The target was phosphopantetheine adenylyltransferase from Mycoplasmatota.

Target sequence: MRKAIYAGSFDPLHNGHKNVIQKALKIVDELIIVVSQNPDKNNLKNIEERFEHVKKIYQNNSKITVICNKDDLIGNIAKKMNVKLLIRSARNDLDYKVELDIAAGNNQVYPGLETILIIPDYEMIGISSTLIRHKKALEK

Starting nanobody (VHH), numbered sequentially along the chain: QLQLVESGGGLVQAGGSLRLSCTASGSRHGMGWFRQGPGKEREFVAYISWDGDRTYYADSVKGRFTISRDNAKNTLYLQMNSLKSEDTAVYYCAAGRGSSFQIMVWGKGTRVTVSS

Predicted complex (target, then binder):
Amino acid sequence: MRKAIYAGSFDPLHNGHKNVIQKALKIVDELIIVVSQNPDKNNLKNIEERFEHVKKIYQNNSKITVICNKDDLIGNIAKKMNVKLLIRSARNDLDYKVELDIAAGNNQVYPGLETILIIPDYEMIGISSTLIRHKKALEK
Amino acid sequence: QLQLVESGGGLVQAGGSLRLSCTASGSRHGMGWFRQGPGKEREFVAYISWDGDRTYYADSVKGRFTISRDNAKNTLYLQMNSLKSEDTAVYYCAAGRGSSFQIMVWGKGTRVTVSS
């Protein structure tokens, strides 16, 4: 039975995240969604609220477990749970460069932990790019 | 390529203080301190955002440790006060992207030993 971890701030969980989760479940048998603190963002919601929101959405899916992570390394969580696969996503070249570094960093914490990059559906990539351009236009 | 070099570790008596430093060439990322005690996993100690406006601490060190950074000197600090024997560890400087504490670069570590 193959398990993977999908970690993020989920602030909030959106259709891009849901698309990645759906695709990950075509590859693995069980998915552990880790709702994490993001200290680099100016985030007004507390982590318990984000965790409960994600948990409620997936509470009826027996293949999904949702957990809360305030300050542990994802590599440590993976090691404790005996999970050797991380799911990440990349939508463009900039994401990919960042994801290479993150994968290397996580592997240093837990050797043998491998990262799978899932490419979201085209509609999710286009919508996100459109939102970025629209948001910039509104700020002018 | 980002490189992290820690210093300031050493032997200190319980109740004492120590200041760790980490020199980071050109880092524009959030940074933090992690530690690994004998036979234990590497654990979070403190984190500071790139601009210095946000700080986070493990519960075990709140009120005793202070993280700070001086971006003009490319230096990260950890002021450790009221040290306890359980603070004995190798302390690692880290640079990362904050979601899920996704660390991209680790320093080599500096040893801190707290004697009774």

All structures were predicted, and all outcomes came from comparing computed interfaces, not from measurement.

The first candidate, S100P, ranked lower than the starting design. The binder's Ser100 had formed a hydrogen bond with target Ser36, shared a backbone hydrogen bond with Gln37 and rested against Ile74. With proline there, the binder could not be placed reliably. Proline has neither a hydroxyl nor a backbone NH, and it restricts the shape of a loop, any of which may have mattered. The starting sequence remained the working design.

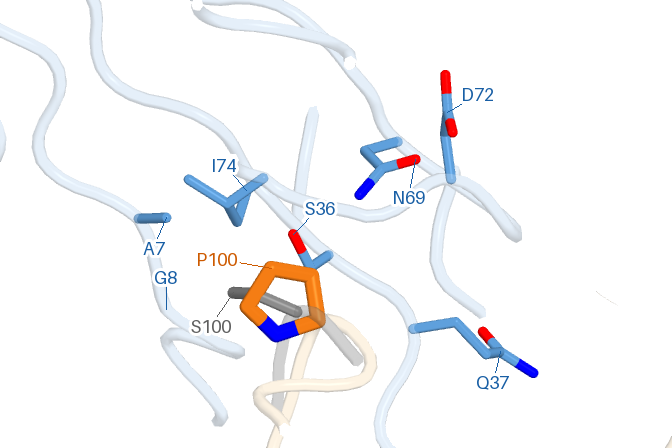
S100P is shown near target Ser36, Gln37 and Ile74, with the old side chain in gray, the new one in orange and target residues in blue. The close-ups each come from a single predicted structure, whose polar contacts are dashed; a bond that most other predictions lack is treated as absent in the text.

S100L also brought a predicted loss. Leucine keeps the backbone NH but exchanges the hydroxyl for a branched hydrocarbon, which could not reproduce serine's side-chain hydrogen bond to target Ser36. No dependable binding arrangement emerged, so the exact cause stayed uncertain.

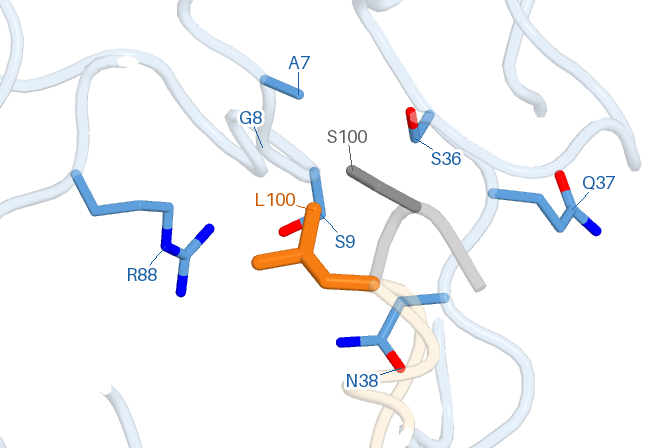
S100L is overlaid on the working design's pose, near target Gly8, Ser36 and Gln37.

The double replacement Y47F/R97K ranked below the working design. Binder Tyr47 had lain against target Pro39 and Asp40 and hydrogen-bonded to the latter, while binder Arg97 had touched target Val98. Both replacements were conservative, yet the modelled complex became uncertain. Removing the tyrosine hydroxyl, a good donor for a carboxylate, was a plausible cause, but its effect could not be separated from that of the lysine.

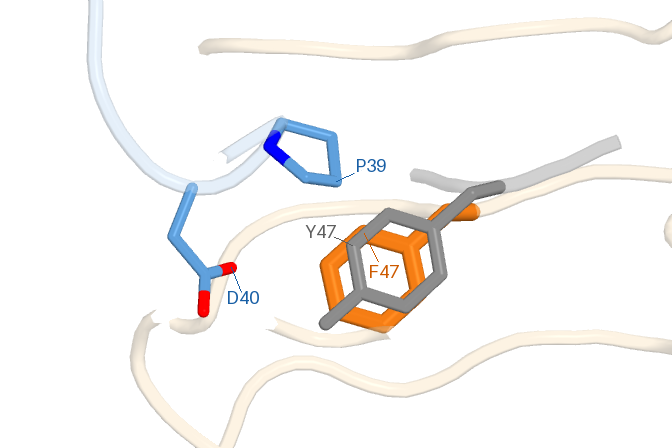
Y47F is shown beside target Pro39 and Asp40.

Y47K/Y56M gave a predicted loss as well. Both binder tyrosines had contacted target Pro39, and aromatic faces commonly stack well against a proline ring. Lysine and methionine offered flexible chains in their place, and the prediction settled on no trustworthy pose. Neither replacement could be blamed alone.

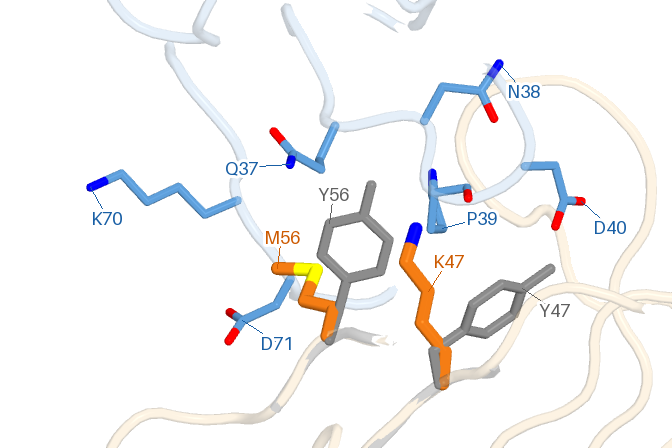
Y47K/Y56M is overlaid on the working design's pose, near target Gln37, Pro39, Asp40 and Asp71.

With S100H, the ranking was essentially unchanged. In place of serine's contacts with target Ser36, Gln37 and Ile74, the histidine only grazed Pro39 and the stretch from Lys70 to Leu73. A larger residue was thus tolerated here, perhaps because the binder sat differently against the target. It offered no advantage, and the working design kept Ser100.

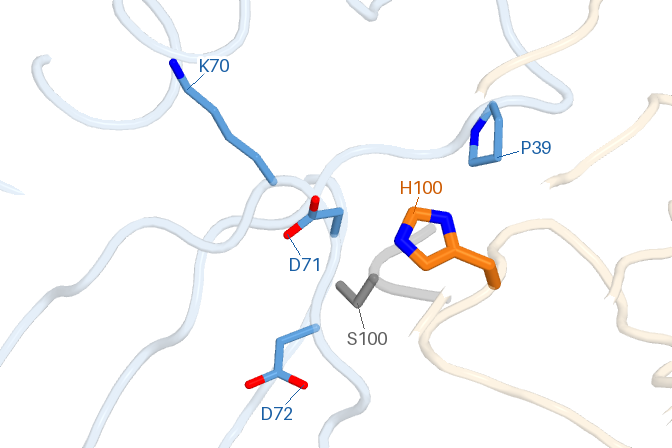
S100H is shown near target Pro39, Lys70, Asp71 and Asp72, with the earlier binder overlaid on the new pose.

S100A/I103F produced a predicted gain and became the working design. Binder Ala100 gave up serine's hydrogen bond to target Ser36 and settled against Gly8, whose lack of a side chain allows a methyl group to approach closely. Binder Ile103 had only brushed several residues, whereas Phe103 made a definite hydrophobic contact with target Leu73. Elsewhere, binder Arg54, Phe101 and Gln102 gained contacts with target Asn42, Gln37 and Ile74, respectively. The loop appeared to fit more snugly, although the credit belonged to the pair.

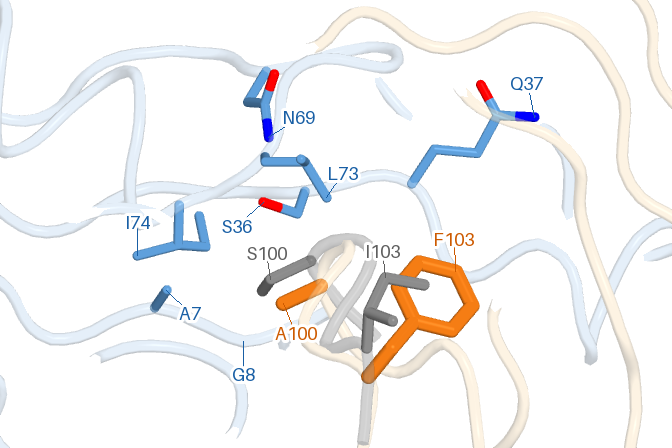
S100A/I103F is shown with target Gly8, Ser36, Gln37, Leu73 and Ile74.

R54Y/M104D ranked far lower than this new working design. Binder Arg54 had hydrogen-bonded to the backbone of target Asp40 and touched Asn42, and binder Met104 had lain against Asp101 and Ile102 in a target helix. The candidate had no reliable pose to inspect. An aspartate at position 104 might have been repelled by target Asp101, and tyrosine might have failed to reproduce arginine's hydrogen bond.

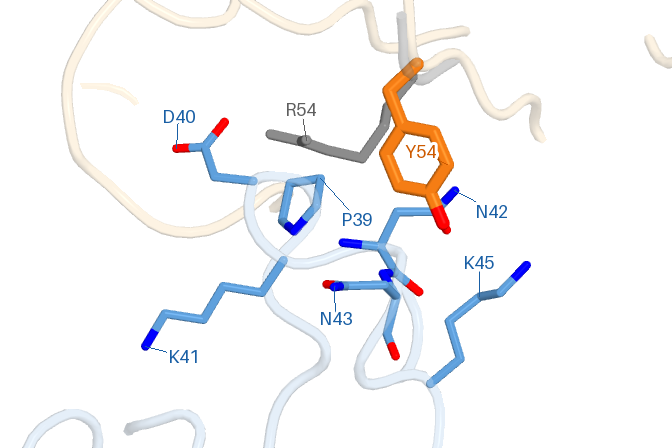
R54Y is overlaid on the working design's pose, near target Asp40, Lys41 and Asn42.

The single replacement H29Y ranked higher and was carried forward. Neither histidine nor tyrosine at this binder position made a lasting contact with the target, so the contacts did not explain the gain. An indirect effect on the binder's own loop conformation was one possibility.

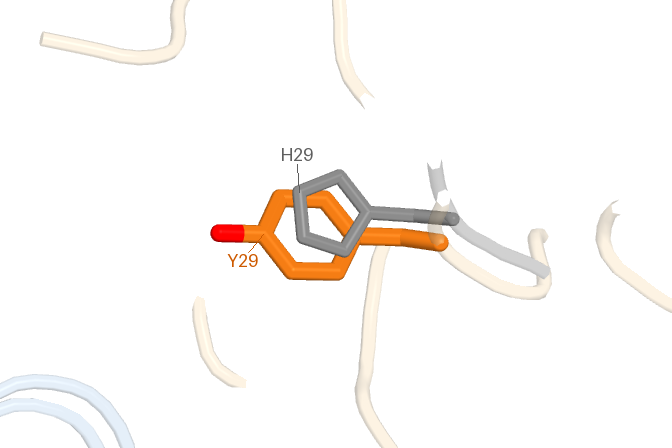
H29Y is shown on the binder, with no target residue close enough to be drawn.

G30F/Y47F led to a large predicted loss. Binder Phe30 pressed against target Asp40, which glycine had scarcely reached. Binder Phe47 still met target Pro39 but lost both the packing and the hydrogen bond that tyrosine had made with Asp40, and binder Ala100 lost its contact with target Gly8. The result again suggested a role for the Tyr47 hydroxyl, although replacing a flexible glycine with a bulky ring could also have disturbed the fit.

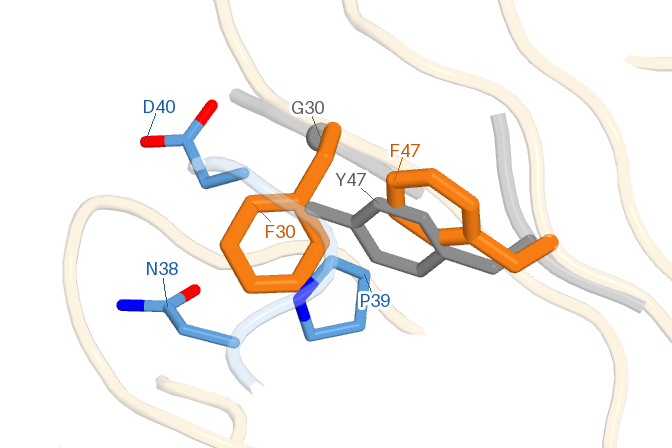
G30F/Y47F is shown beside target Asn38, Pro39 and Asp40.

Y56Q/S99D ranked above the working design, and both replacements were kept. At binder position 56, tyrosine's contact with target Pro39 gave way to a hydrogen bond from glutamine to target Gln37. Binder Ser99 had only skimmed target Asn38, whereas Asp99 formed a salt bridge with Arg88 on a target strand. Binder Arg54 shifted its packing from target Asn42 to Asp40, and binder Phe101 lost a backbone hydrogen bond with target Ile74. The two new polar pairings presumably outweighed what was lost, though their separate contributions were unknown.

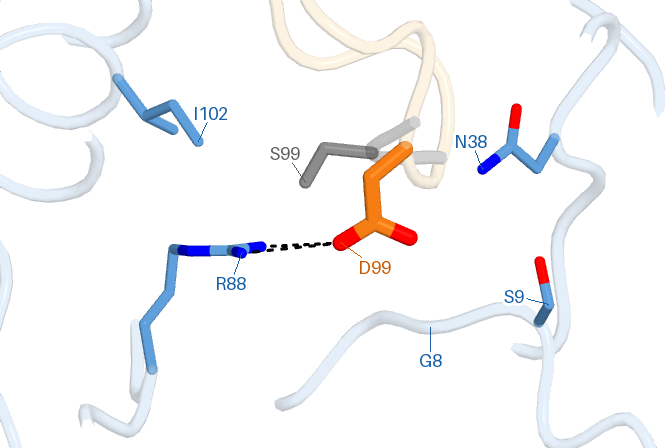
S99D is shown near target Ser9, Asn38 and Arg88.

A large predicted loss followed from R54H/F101Q. Binder Phe101 had nestled among target Gln37, Pro39, Asp71 and Asp72, spanning two segments of the chain, while binder Arg54 had lain along target Asp40 and bonded to its backbone. Histidine has less reach than arginine, and glutamine lacks phenylalanine's broad nonpolar face. Either shortfall might have explained why the candidate found no convincing position on the target.

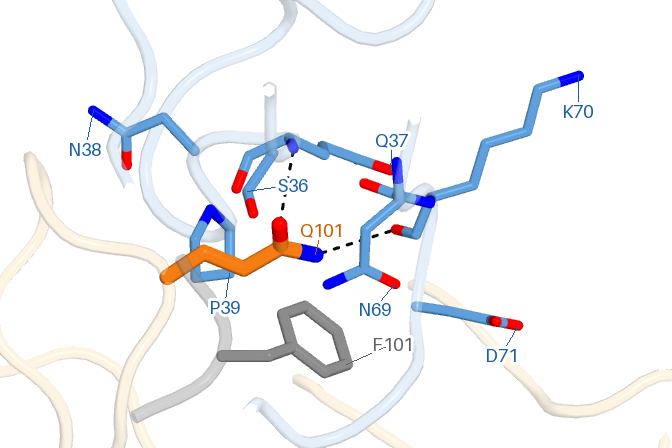
F101Q is shown among target Gln37, Pro39 and Asp71.

D99T/A100R likewise ranked far lower. Binder Thr99 lost the salt bridge to target Arg88 and made only glancing contact with Asn38 and Asp40. In the working design, Ala100 had fitted against target Ala7 and Gly8 and shared a backbone hydrogen bond with Gln37. Arg100 instead contacted Gly8, Ser9 and Asn38 and hydrogen-bonded to Ser9, but brought its positive charge close to target Lys41. Binder Phe101 regained its backbone bond with target Ile74, while binder Arg54 lost its packing against Asp40. Making this part of the loop positive probably suited it poorly to a site containing Arg88 and Lys41.

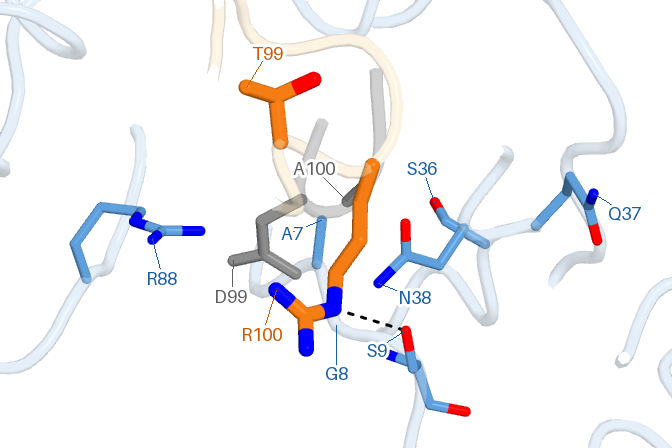
D99T/A100R is shown near target Gly8, Ser9, Gln37, Asn38 and Arg88.

For S49Y/G98L, the predicted loss was large. The binder's small Ser49 and Gly98 had made only slight contact with the target around Asp40. Tyr49 now hydrogen-bonded to the backbone of target Pro39 and lay against Pro39, Asp40 and Asn42, while Leu98 touched Pro39 and made backbone hydrogen bonds to Asn38 and Asp40. However, binder Tyr47 and Arg54 both lost their packing against Asp40, and binder Ala100 lost its backbone bond with target Gln37. The added bulk seemed to have created new contacts at the expense of more useful ones.

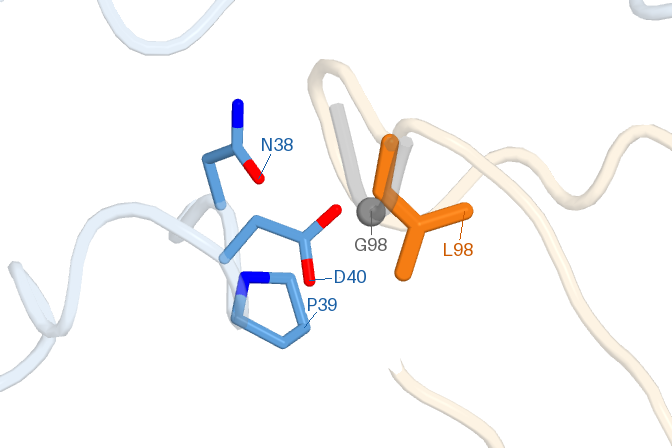
G98L is shown beside target Asn38, Pro39 and Asp40.

A100D/M104F ranked far below the working design. Binder Asp100 stayed against target Gly8 and formed a salt bridge with Arg88, but lacked alanine's contact with Ala7 and its backbone bond with Gln37. Binder Phe104 met target Asp101 and Ile102, where methionine had met Val98 and Asp101. New hydrogen bonds joined binder Arg54 to target Asn42 and binder Asp99 to target Asn38. Against these, binder Gln56 and Phe101 lost their contacts with target Gln37, and binder Gln102 lost its packing against target Asn106. The new salt bridge evidently did not compensate for the wider rearrangement.

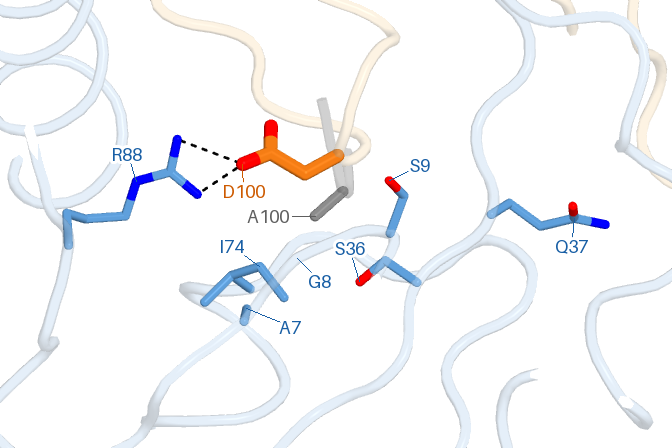
A100D is shown near target Ala7, Gly8, Gln37 and Arg88.

A100H/M104N resulted in a large predicted loss. Binder His100 contacted target Gly8, Ser9 and Ser36 and hydrogen-bonded to both the backbone and side chain of Ser9, but the Ala7 contact and Gln37 backbone bond were again missing. The shorter, polar Asn104 of the binder still touched target Asp101 but no longer reached Val98. Binder Arg54 gained a contact with target Asn42, and binder Glu41 lost one with Asn76. Because histidine at position 100 had been neutral in the starting design, the loss may have reflected Asn104, the removal of alanine from a since-altered loop, or both.

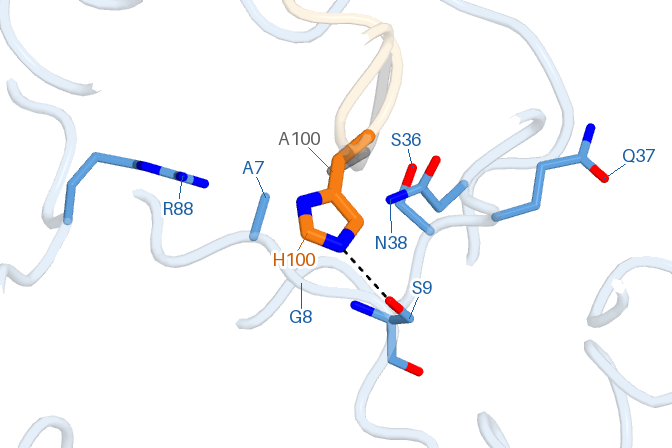
A100H is shown near target Gly8, Ser9, Ser36 and Gln37.

The best design overall carried H29Y/Y56Q/S99D/S100A/I103F. It ranked far higher than the starting design, and its interface was predicted with confidence.

Final sequence: QLQLVESGGGLVQAGGSLRLSCTASGSRYGMGWFRQGPGKEREFVAYISWDGDRTQYADSVKGRFTISRDNAKNTLYLQMNSLKSEDTAVYYCAAGRGDAFQFMVWGKGTRVTVSS

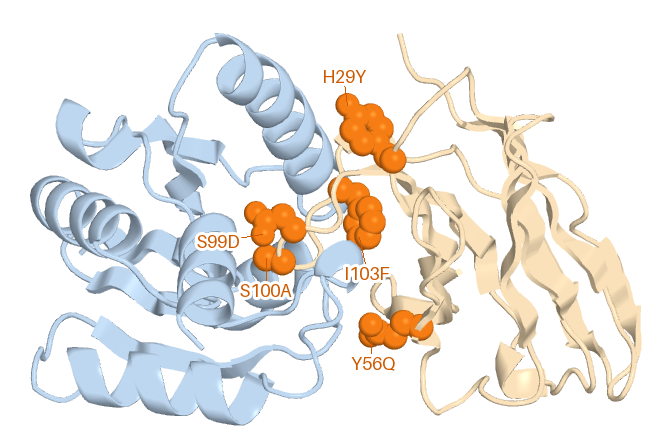
The whole final complex is shown with the target in pale blue, the binder in pale orange and the side chains that differ from the start as orange spheres.

Taken together, the predictions favored a binder whose loop at positions 99 to 104 matched the target in both charge and shape. This meant an acidic residue at 99 facing target Arg88, and a small one at 100 that lay against Ala7 and Gly8 while keeping the backbone bond with Gln37. It also meant aromatic rings at 101, between target Pro39 and Asp71, and at 103, against Leu73. A glutamine at 102 bonded to target Asn106, and a flexible, nonpolar methionine at 104 reached Val98 and Asp101.

Outside that loop, the favored binder offered hydrogen bonds from Tyr47 and Arg54 to target Asp40 and from Gln56 to target Gln37, and it carried Tyr29, which helped without a steady contact. Binder Phe34, Arg42 and Trp106 gathered around target Leu73, Phe44 met target Asp71, and Glu41 paired with target Lys79, although these positions were never varied.

The predictions disfavored proline or leucine at binder position 100. They also went against candidates that removed the Tyr47 hydroxyl, replaced Arg54, Phe101 or Met104, put positive charge near target Lys41, or added bulk at binder positions 30, 49 and 98, though each of these warnings rested on paired replacements. Added contacts were generally not favored when they cost the existing ones with target Gln37 and Asp40.